Q: The target is a flavodoxin-like domain-containing protein from Vibrionaceae.

Target sequence: MAKIGVFVGSVFGGAEDVAQDVITQLSSNGHTAQLYLDPQLDDFLAYQNDTIVVITSTTGQGEVPDNLLPLYVALNDQFPLMPKLSYGVISMGDSSYGEDRYCGAGRQFDEMLQQLQAKPVAERLDIDACVSFDALEAALPWLSRFLKQIV

Starting binder: NDEEAVELLIEALEKYEEGEYIEALSILLQLADVASKASEKAEAKSRELANEVLDVLAEQTDDEEIIEELREAKAESNKKEFIKKLAKVLNKLQ

Predicted structure:
């Protein structure tokens, strides 16, 4: 059983919906999962020896959503090394904004966590939310791999 | 604490002597964070070894952007900025 924090960046609610489904999957596998929709730095640091999942959409400009941005900025500024943090990233994007903006928020967060020395337990998943009719279905194979690595 | 810093320094020295410079730098990044909370001696020794590893890595690559980043990290005197620059260049080397 792992203690898991699910940190959400959402522009239009799609990432939040995926996060609720992910919470259900984590809990049904015997883990303690908590959702963070207005994440603060102290909330995130409480997981520094545990497990987190970042689930985020991307703004039309390729940036981190406003609700997640304060956490992103604080982590970059404080730069707390977290070599015992295990993590995964589910990134949601819209390929119509071009390749350099596609899934930009998830990519930026993944890169920052790698710089903070956190341990990715699965490769970042990039979902094209405008093409996928069922984001949870797209995430399930990834979740299966993620769950095997956090046993 | 000083025990953790000494253990990391020994480990980094072993990797350096084995020619595993990227792994030595990874250990030295962790040591830089620990040493900033330990004695001035531990911090100085960790920085001295880190600077030597940075020099070797700069000699081993033709990538001008990476060479400049290694040199910028070596020149950085602020502890937090040094850690950030080390982490960023290490990520590109891996």
């Amino acid at each position: 059983m792992a203690k898991i924090g699910v940190f959400v960046g959402s522009v239009f609610g799609g990432a939040e919906d995926v996060a609720q489904d992910v919470i259900t999957q984590l809990s049904s596998n015997g883990h303690t999962a908590q959702l963070y929709l207005d994440p603060q730095l102290d909330d995130f640091l409480a997981y520094q020896n545990d497990t987190i999942v970042v689930i985020t959409s991307t703004t039309g400009q390729g940036e981190v959503p406003d609700n997640l941005l304060p956490l992103y900025v604080a982590l970059n500024d404080q730069f707390p090394l977290m070599p015992k943090l295990s993590y995964g990233v589910i990134s949601m994007g819209d390929s119509s904004y071009g390749e350099d903006r596609y899934c930009g928020a998830g990519r930026q967060f993944d890169e920052m966590l790698q710089q903070l020395q956190a341990k990715p337990v699965a490769e970042r998943l990039d979902i094209d939310a405008c093409v996928s009719f069922d984001a949870l279905e797209a995430a399930l194979p990834w979740l299966s791999r993620f769950l095997k690595q956090i046993v | 604490n000083d025990e953790e810093a000494v253990e990391l320094l020994i480990e980094a020295l072993e990797k350096y002597e084995e020619g595993e410079y990227i792994e030595a730098l990874s250990i030295l990044l962790q040591l830089a964070d620990v040493a900033s909370k330990a004695s001035e001696k531990a911090e100085a020794k960790s920085r001295e070894l880190a600077n030597e590893v940075l020099d070797v890595l700069a000699e081993q690559t033709d990538d001008e952007e990476i060479i400049e980043e290694l040199r910028e990290a070596k020149a950085e005197s602020n502890k937090k900025e040094f850690i950030k620059k080390l982490a960023k260049v290490l990520n590109k080397l891996q």

A: Every structure and outcome here is computed, so the verdicts describe predicted interfaces that no experiment has tested.

Q: What happens with K88H and L90T?

A: The prediction is about unchanged. In binder helix 5, Lys88 lies against the target's Gln115, whereas His88 hydrogen-bonds to it through its own backbone. Leu90 only grazes the target's Gln117, and Thr90 makes no lasting contact. The starting design remains the baseline.

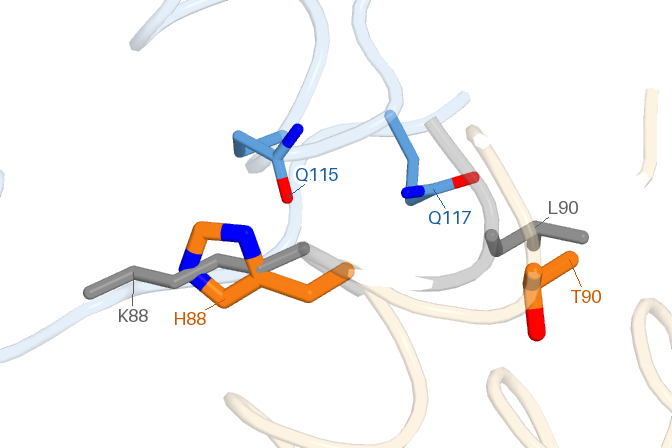
K88H and L90T beside the target's Gln115 and Gln117, with old side chains in gray, new ones in orange and target residues in blue. Only one of the repeated predictions is pictured each time, with dashes for its possible hydrogen bonds; the text counts only contacts that most of the models share.

Q: How about Y21I with N91V?

A: This mutant comes out ahead in the prediction. Position 21, in helix 2, has no steady target contact either way. In helix 5, Asn91 just brushes the target's Gln114 and Gln115, while Val91 packs against both. A small nonpolar group may suit the carbon stems of those glutamines, though neither edit can take sole credit. Both enter the baseline.

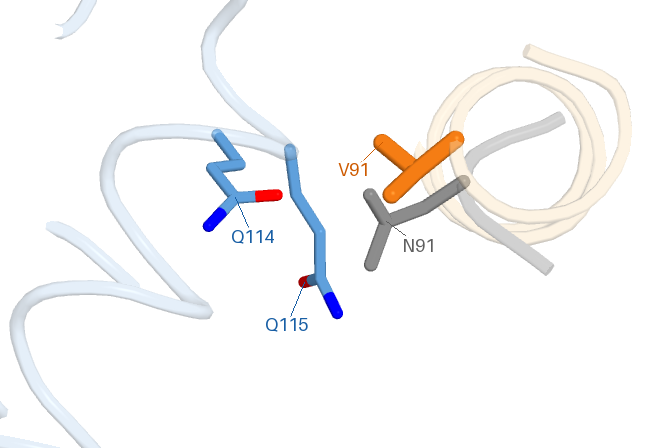
N91V with the target's Gln114 and Gln115.

Q: What does L29A do?

A: It makes a poorer predicted binder. Leu29, in helix 2, rests on the target's Leu81 and Gln117, which alanine hardly reaches. The binder's Ser26 and Gln30 gain hydrogen bonds to Gln117, and Gln30 meets the target's Pro83, but that apparently does not repay the lost hydrophobic packing. Leu29 stays.

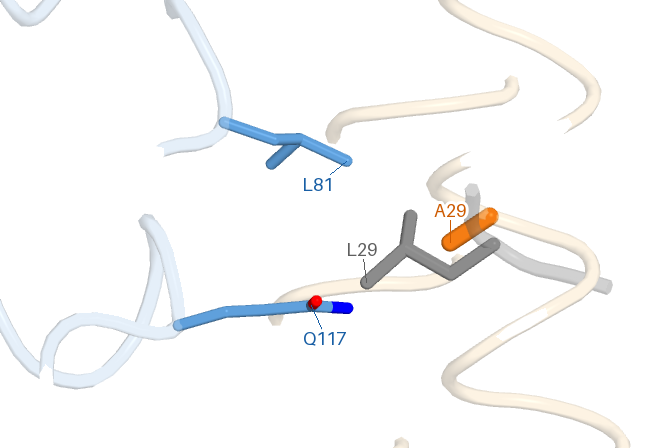
L29A with the target's Leu81 and Gln117.

Q: And I83M together with K88A?

A: The mutant is about level in the prediction. In helix 5, Ile83 packs against the target's Phe79, and the longer Met83 also reaches Leu81. Ala88, however, gives up most of the lysine's contact with the target's Gln115. A gain and a loss may cancel, or both may be minor. Neither edit is kept.

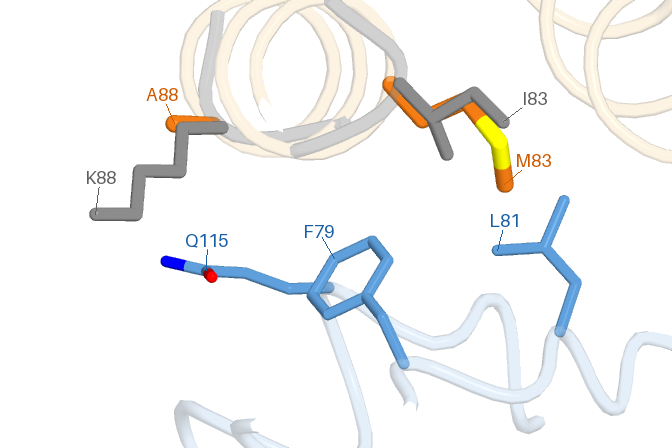
I83M and K88A with the target's Phe79, Leu81 and Gln115.

Q: Where does A32V leave the design?

A: It is expected to be a stronger binder, and becomes the baseline. Neither residue at this helix 2 position steadily touches the target, but the surroundings shift. The binder's Ser26 backbone and Gln30 now hydrogen-bond to the target's Gln117, and Gln30 packs against its Pro83. Meanwhile the binder's Leu29 loses its packing with Gln117, and Ala87 with the target's Gln115. Valine may adjust how helix 2 sits, although similar new contacts accompanied L29A, so they cannot be the whole explanation.

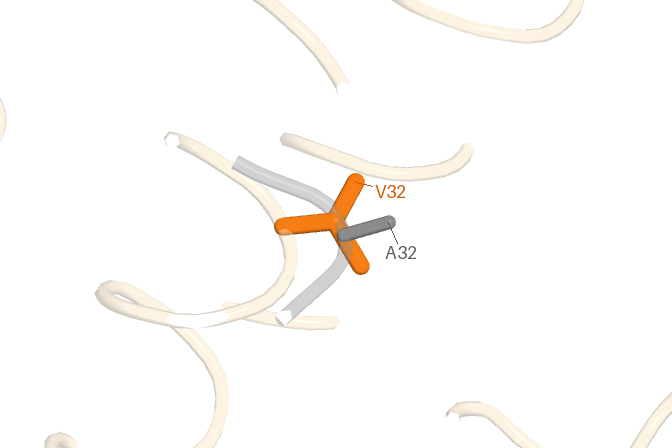
A32V, with no target residue close enough to draw.

Q: What comes of S26Y and K80F?

A: The mutant falls far behind in the prediction. Tyr26, in helix 2, keeps the backbone hydrogen bond to the target's Gln117 and adds packing there. In helix 5, Lys80 lies against the target's Gln78, and Phe80 touches both Gln78 and Phe79. These added contacts do not explain the drop, though bulky rings may fit poorly beside the polar glutamines. Both edits are discarded.

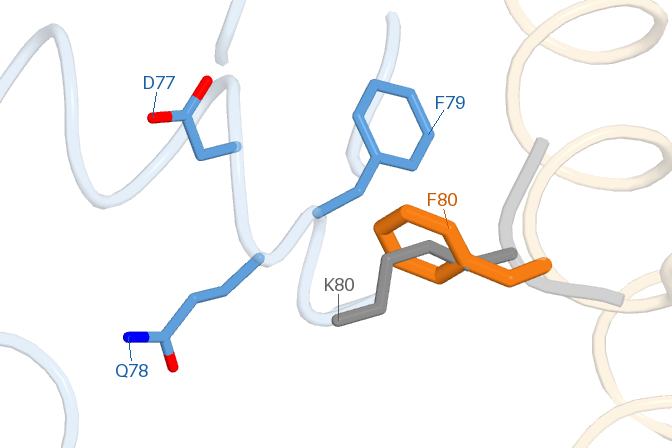
K80F with the target's Asp77, Gln78 and Phe79.

Q: How does K88L fare?

A: It is expected to be a weaker binder. Leucine packs against the target's Gln115 as lysine does. Elsewhere, the binder's Asp33 gains contact with the target's Leu81, but its Ser26 and Gln30 lose their hydrogen bonds to Gln117. The branched side chain may nudge the binder into a less favorable position. The baseline keeps Lys88.

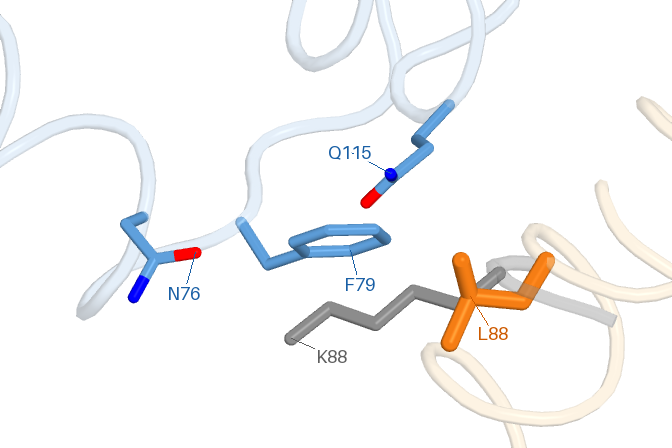
K88L with the target's Asn76, Phe79 and Gln115.

Q: What about A87Q plus V91H?

A: That gives a far poorer predicted binder. In the baseline's helix 5, Ala87 sits against the target's Phe79, and Val91 against Gln114 and Gln115. The mutant has no reliable placement, so its contacts cannot be read. Enlarging two residues a helical turn apart may crowd the interface, but the blame cannot be divided. Neither is retained.

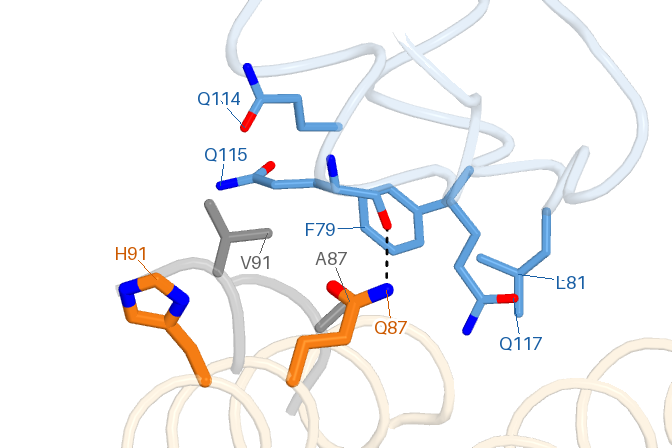
A87Q and V91H with the target's Phe79, Leu81, Gln114, Gln115 and Gln117.

Q: What is the effect of K84H?

A: The design comes out behind in the prediction. Lys84, in helix 5, both packs against the target's Phe79 and hydrogen-bonds to the backbone of Asn76. Histidine keeps the packing but loses the bond, probably because it lacks lysine's reach. The binder's Asp33 gains contact with the target's Leu81, but Lys84 remains preferred.

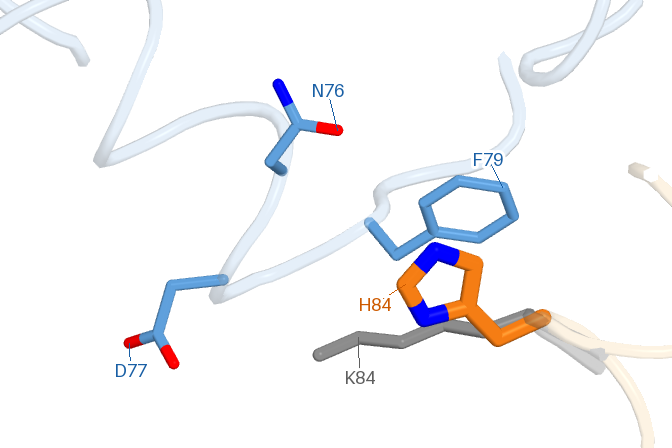
K84H with the target's Asn76, Asp77 and Phe79.

Q: And if K80E is paired with A87E?

A: The pair is expected to be a much weaker binder. Lys80 and Ala87 lie against the target's Gln78 and Phe79, respectively, and with glutamates the model cannot dock the binder convincingly. Glu80 might be repelled by the target's nearby Asp77, and Glu87 might bury a charge against an aromatic ring. The baseline stands.

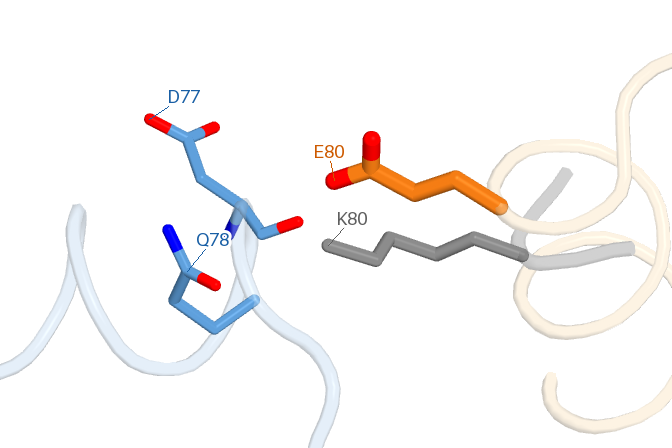
K80E with the target's Asp77 and Gln78, the mutant laid onto the baseline's pose.

Q: What do S26A and A87V do?

A: They put the design far behind in the prediction. The baseline's Ser26 backbone bonds to the target's Gln117, and its Ala87 meets Phe79, but the mutant's position is too uncertain to assign contacts. Alanine could in principle keep a backbone bond, so suspicion leans toward valine's branching so near Phe79, though the edits are not separated. Both are dropped.

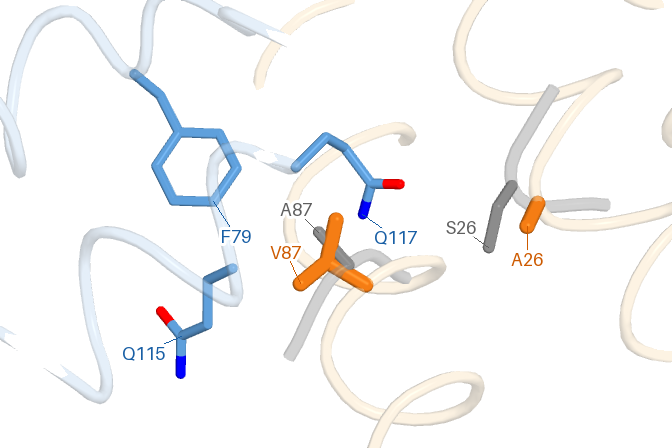
A87V and S26A with the target's Phe79, Gln115 and Gln117.

Q: How does K45E with K79A turn out?

A: It is a better predicted binder. Neither binder position, 45 in helix 3 or 79 in helix 5, holds a steady target contact before or after. The neighboring Lys80, however, gains a hydrogen bond to the backbone of the target's Phe79. Removing these lysines may alter the binder's charge balance or local geometry, but the cause is unclear. Both edits join the baseline.

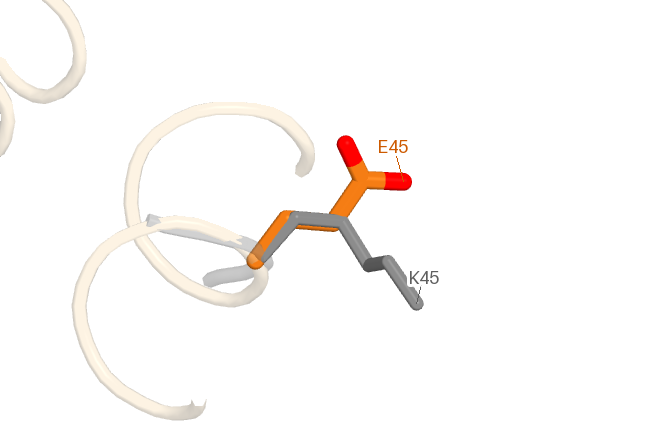
K45E, with no target residue near enough to show.

Q: What happens with V91Y?

A: The prediction hardly moves. Tyrosine preserves valine's packing against the target's Gln114 and Gln115 and extends to Glu111, while the binder's Lys88 gains a hydrogen bond to the target's Asn76. This end of helix 5 seems to have room for a ring without profiting from it, so Val91 stays.

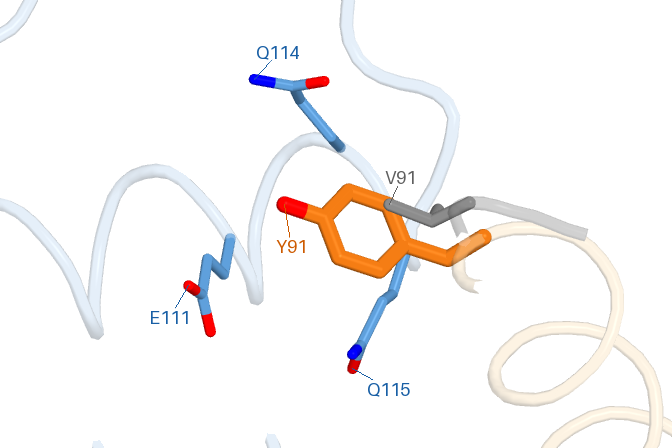
V91Y with the target's Glu111, Gln114 and Gln115.

Q: And I10L combined with A50G?

A: This one is a poorer predicted binder. Positions 10, in helix 1, and 50, in helix 3, have no lasting target contact in either form. The binder's Ser26 gains a hydrogen bond to the target's Gln117, while Lys80 loses its bond to the target's Phe79 backbone. Glycine tends to destabilize helices, so a looser fold is one possible cause. Neither edit is carried forward.

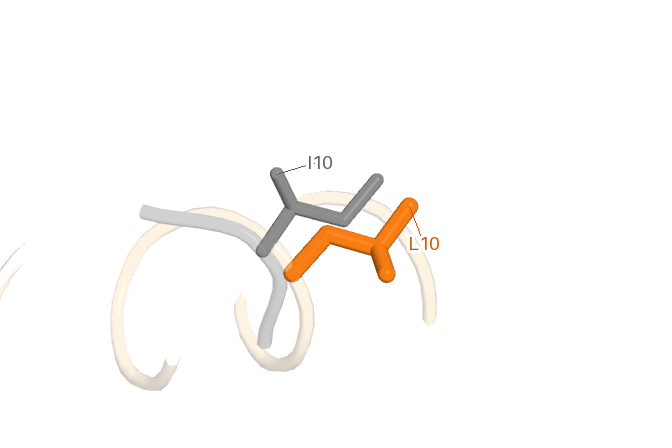
I10L, with no target residue close enough to appear.

Q: What follows from A87Q with K88R?

A: The mutant roughly ties with the baseline in the prediction. Gln87 keeps alanine's contact with the target's Phe79, adds packing against Gln115 and Gln117, and hydrogen-bonds to Gln117 and the Gln115 backbone. Arg88 lies against Gln115 much as lysine does. Glutamine can thus fit at 87, and the earlier collapse may reflect its pairing with His91 or the different baseline. The new bonds may only offset the cost of shedding water, and the baseline is unchanged.

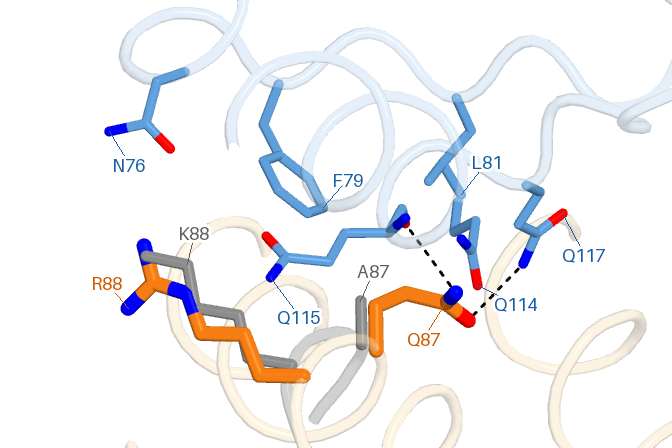
A87Q and K88R with the target's Asn76, Phe79, Leu81, Gln114, Gln115 and Gln117.

Q: How do S26G and L29M compare?

A: The result is expected to bind about as well as the baseline. Gly26 keeps the backbone hydrogen bond to the target's Gln117, which needs no side chain. Leu29 by now only skims the target's Leu81 and Gln117, whereas Met29 packs against both, and the binder's Ala87 regains contact with the target's Gln115. Glycine's flexibility may offset the closer packing. Neither edit is adopted.

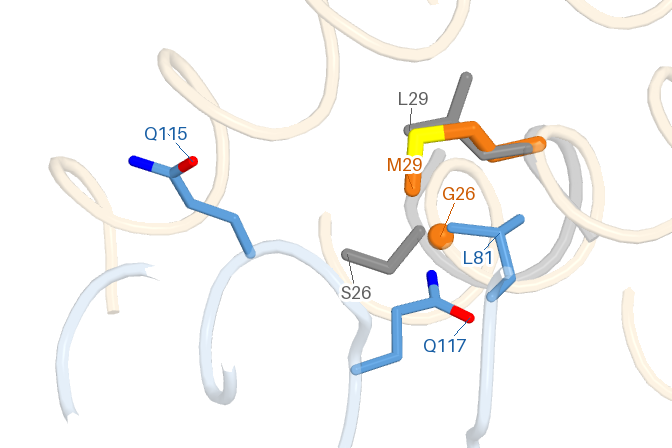
L29M and S26G with the target's Leu81, Gln115 and Gln117.

Q: What about S26N and K84N?

A: Together they come out behind in the prediction. Asn26 preserves the backbone bond to the target's Gln117. Asn84 still touches the target's Phe79 but loses lysine's hydrogen bonds to the backbones of Asn76 and Asp77. The binder's Lys80 also loses its bonds to the target's Gln78 and Phe79 backbones. The shorter residue at 84 is the likelier cause, given K84H, and both edits are rejected.

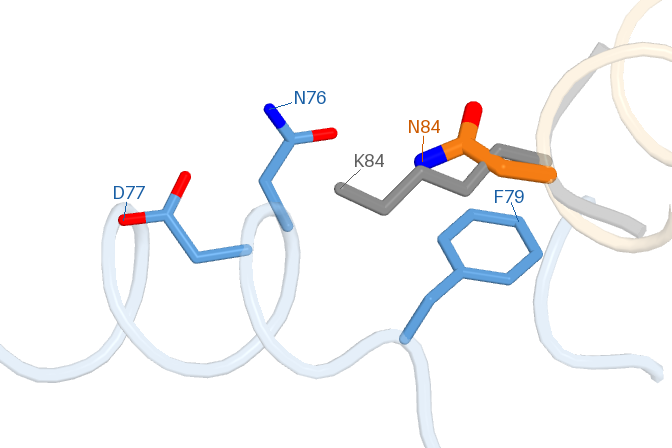
K84N with the target's Asn76, Asp77 and Phe79.

Q: What does K84Y give?

A: It is expected to be a weaker binder. Tyrosine packs against the target's Phe79 but lacks lysine's bonds to the Asn76 and Asp77 backbones, and the binder's Lys80 loses its bond to the Phe79 backbone. As with histidine and asparagine, packing apparently cannot replace a flexible amine that reaches backbone carbonyls. Lys84 is kept.

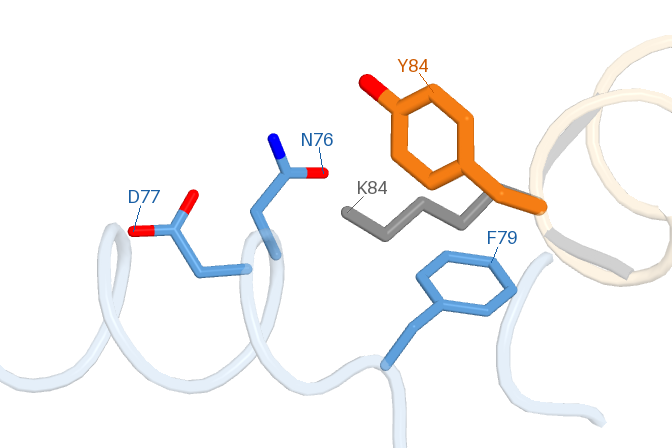
K84Y with the target's Asn76, Asp77 and Phe79.

Q: Which design is best overall?

A: The baseline carrying Y21I, A32V, K45E, K79A and N91V is a far better predicted binder than the start, with a confidently modelled interface. Of those edits, only N91V touches the target steadily.

Final sequence: NDEEAVELLIEALEKYEEGEIIEALSILLQLVDVASKASEKAEAESRELANEVLDVLAEQTDDEEIIEELREAKAESNAKEFIKKLAKVLVKLQ

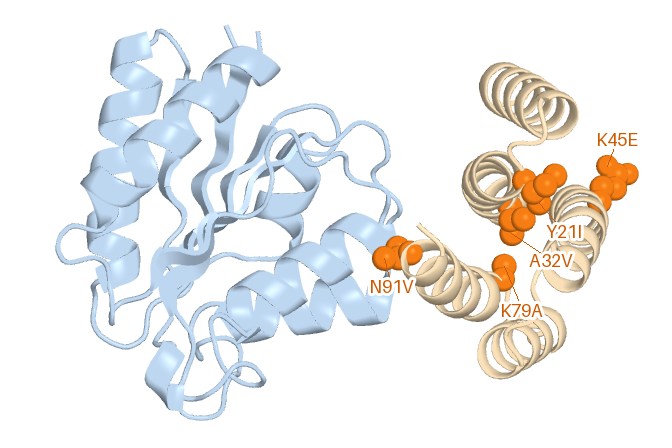
The whole final complex, with the target in pale blue, the binder in pale orange and side chains that differ from the start as orange spheres.

Q: What does this target want from a binder?

A: The predictions favor nonpolar packing on the target's Phe79 and Leu81, bordered by hydrogen bonds. Binder helix 5 carries most of this, with hydrophobic Ile83 against both residues and small Ala87 against Phe79. Lys80 and Lys84 supply long, positively charged side chains that reach the target's backbone from Asn76 to Phe79. Lys88 and Val91 cover the target's Gln115, with Val91 also meeting Gln114, and both positions tolerate some substitutions.

In binder helix 2, the predictions favor the Ser26 backbone and polar Gln30 bonding to the target's Gln117, with Gln30 also resting on Pro83. Nearby, they favor leucine or methionine at 29 and valine at 32.

They disfavor replacing Lys84, shrinking Leu29 to alanine and putting leucine at 88. The largest predicted losses come from paired edits that replace Lys80 or enlarge Ala87, although glutamine at 87 is tolerated alongside Arg88. Extra contacts alone do not reliably make a better predicted binder.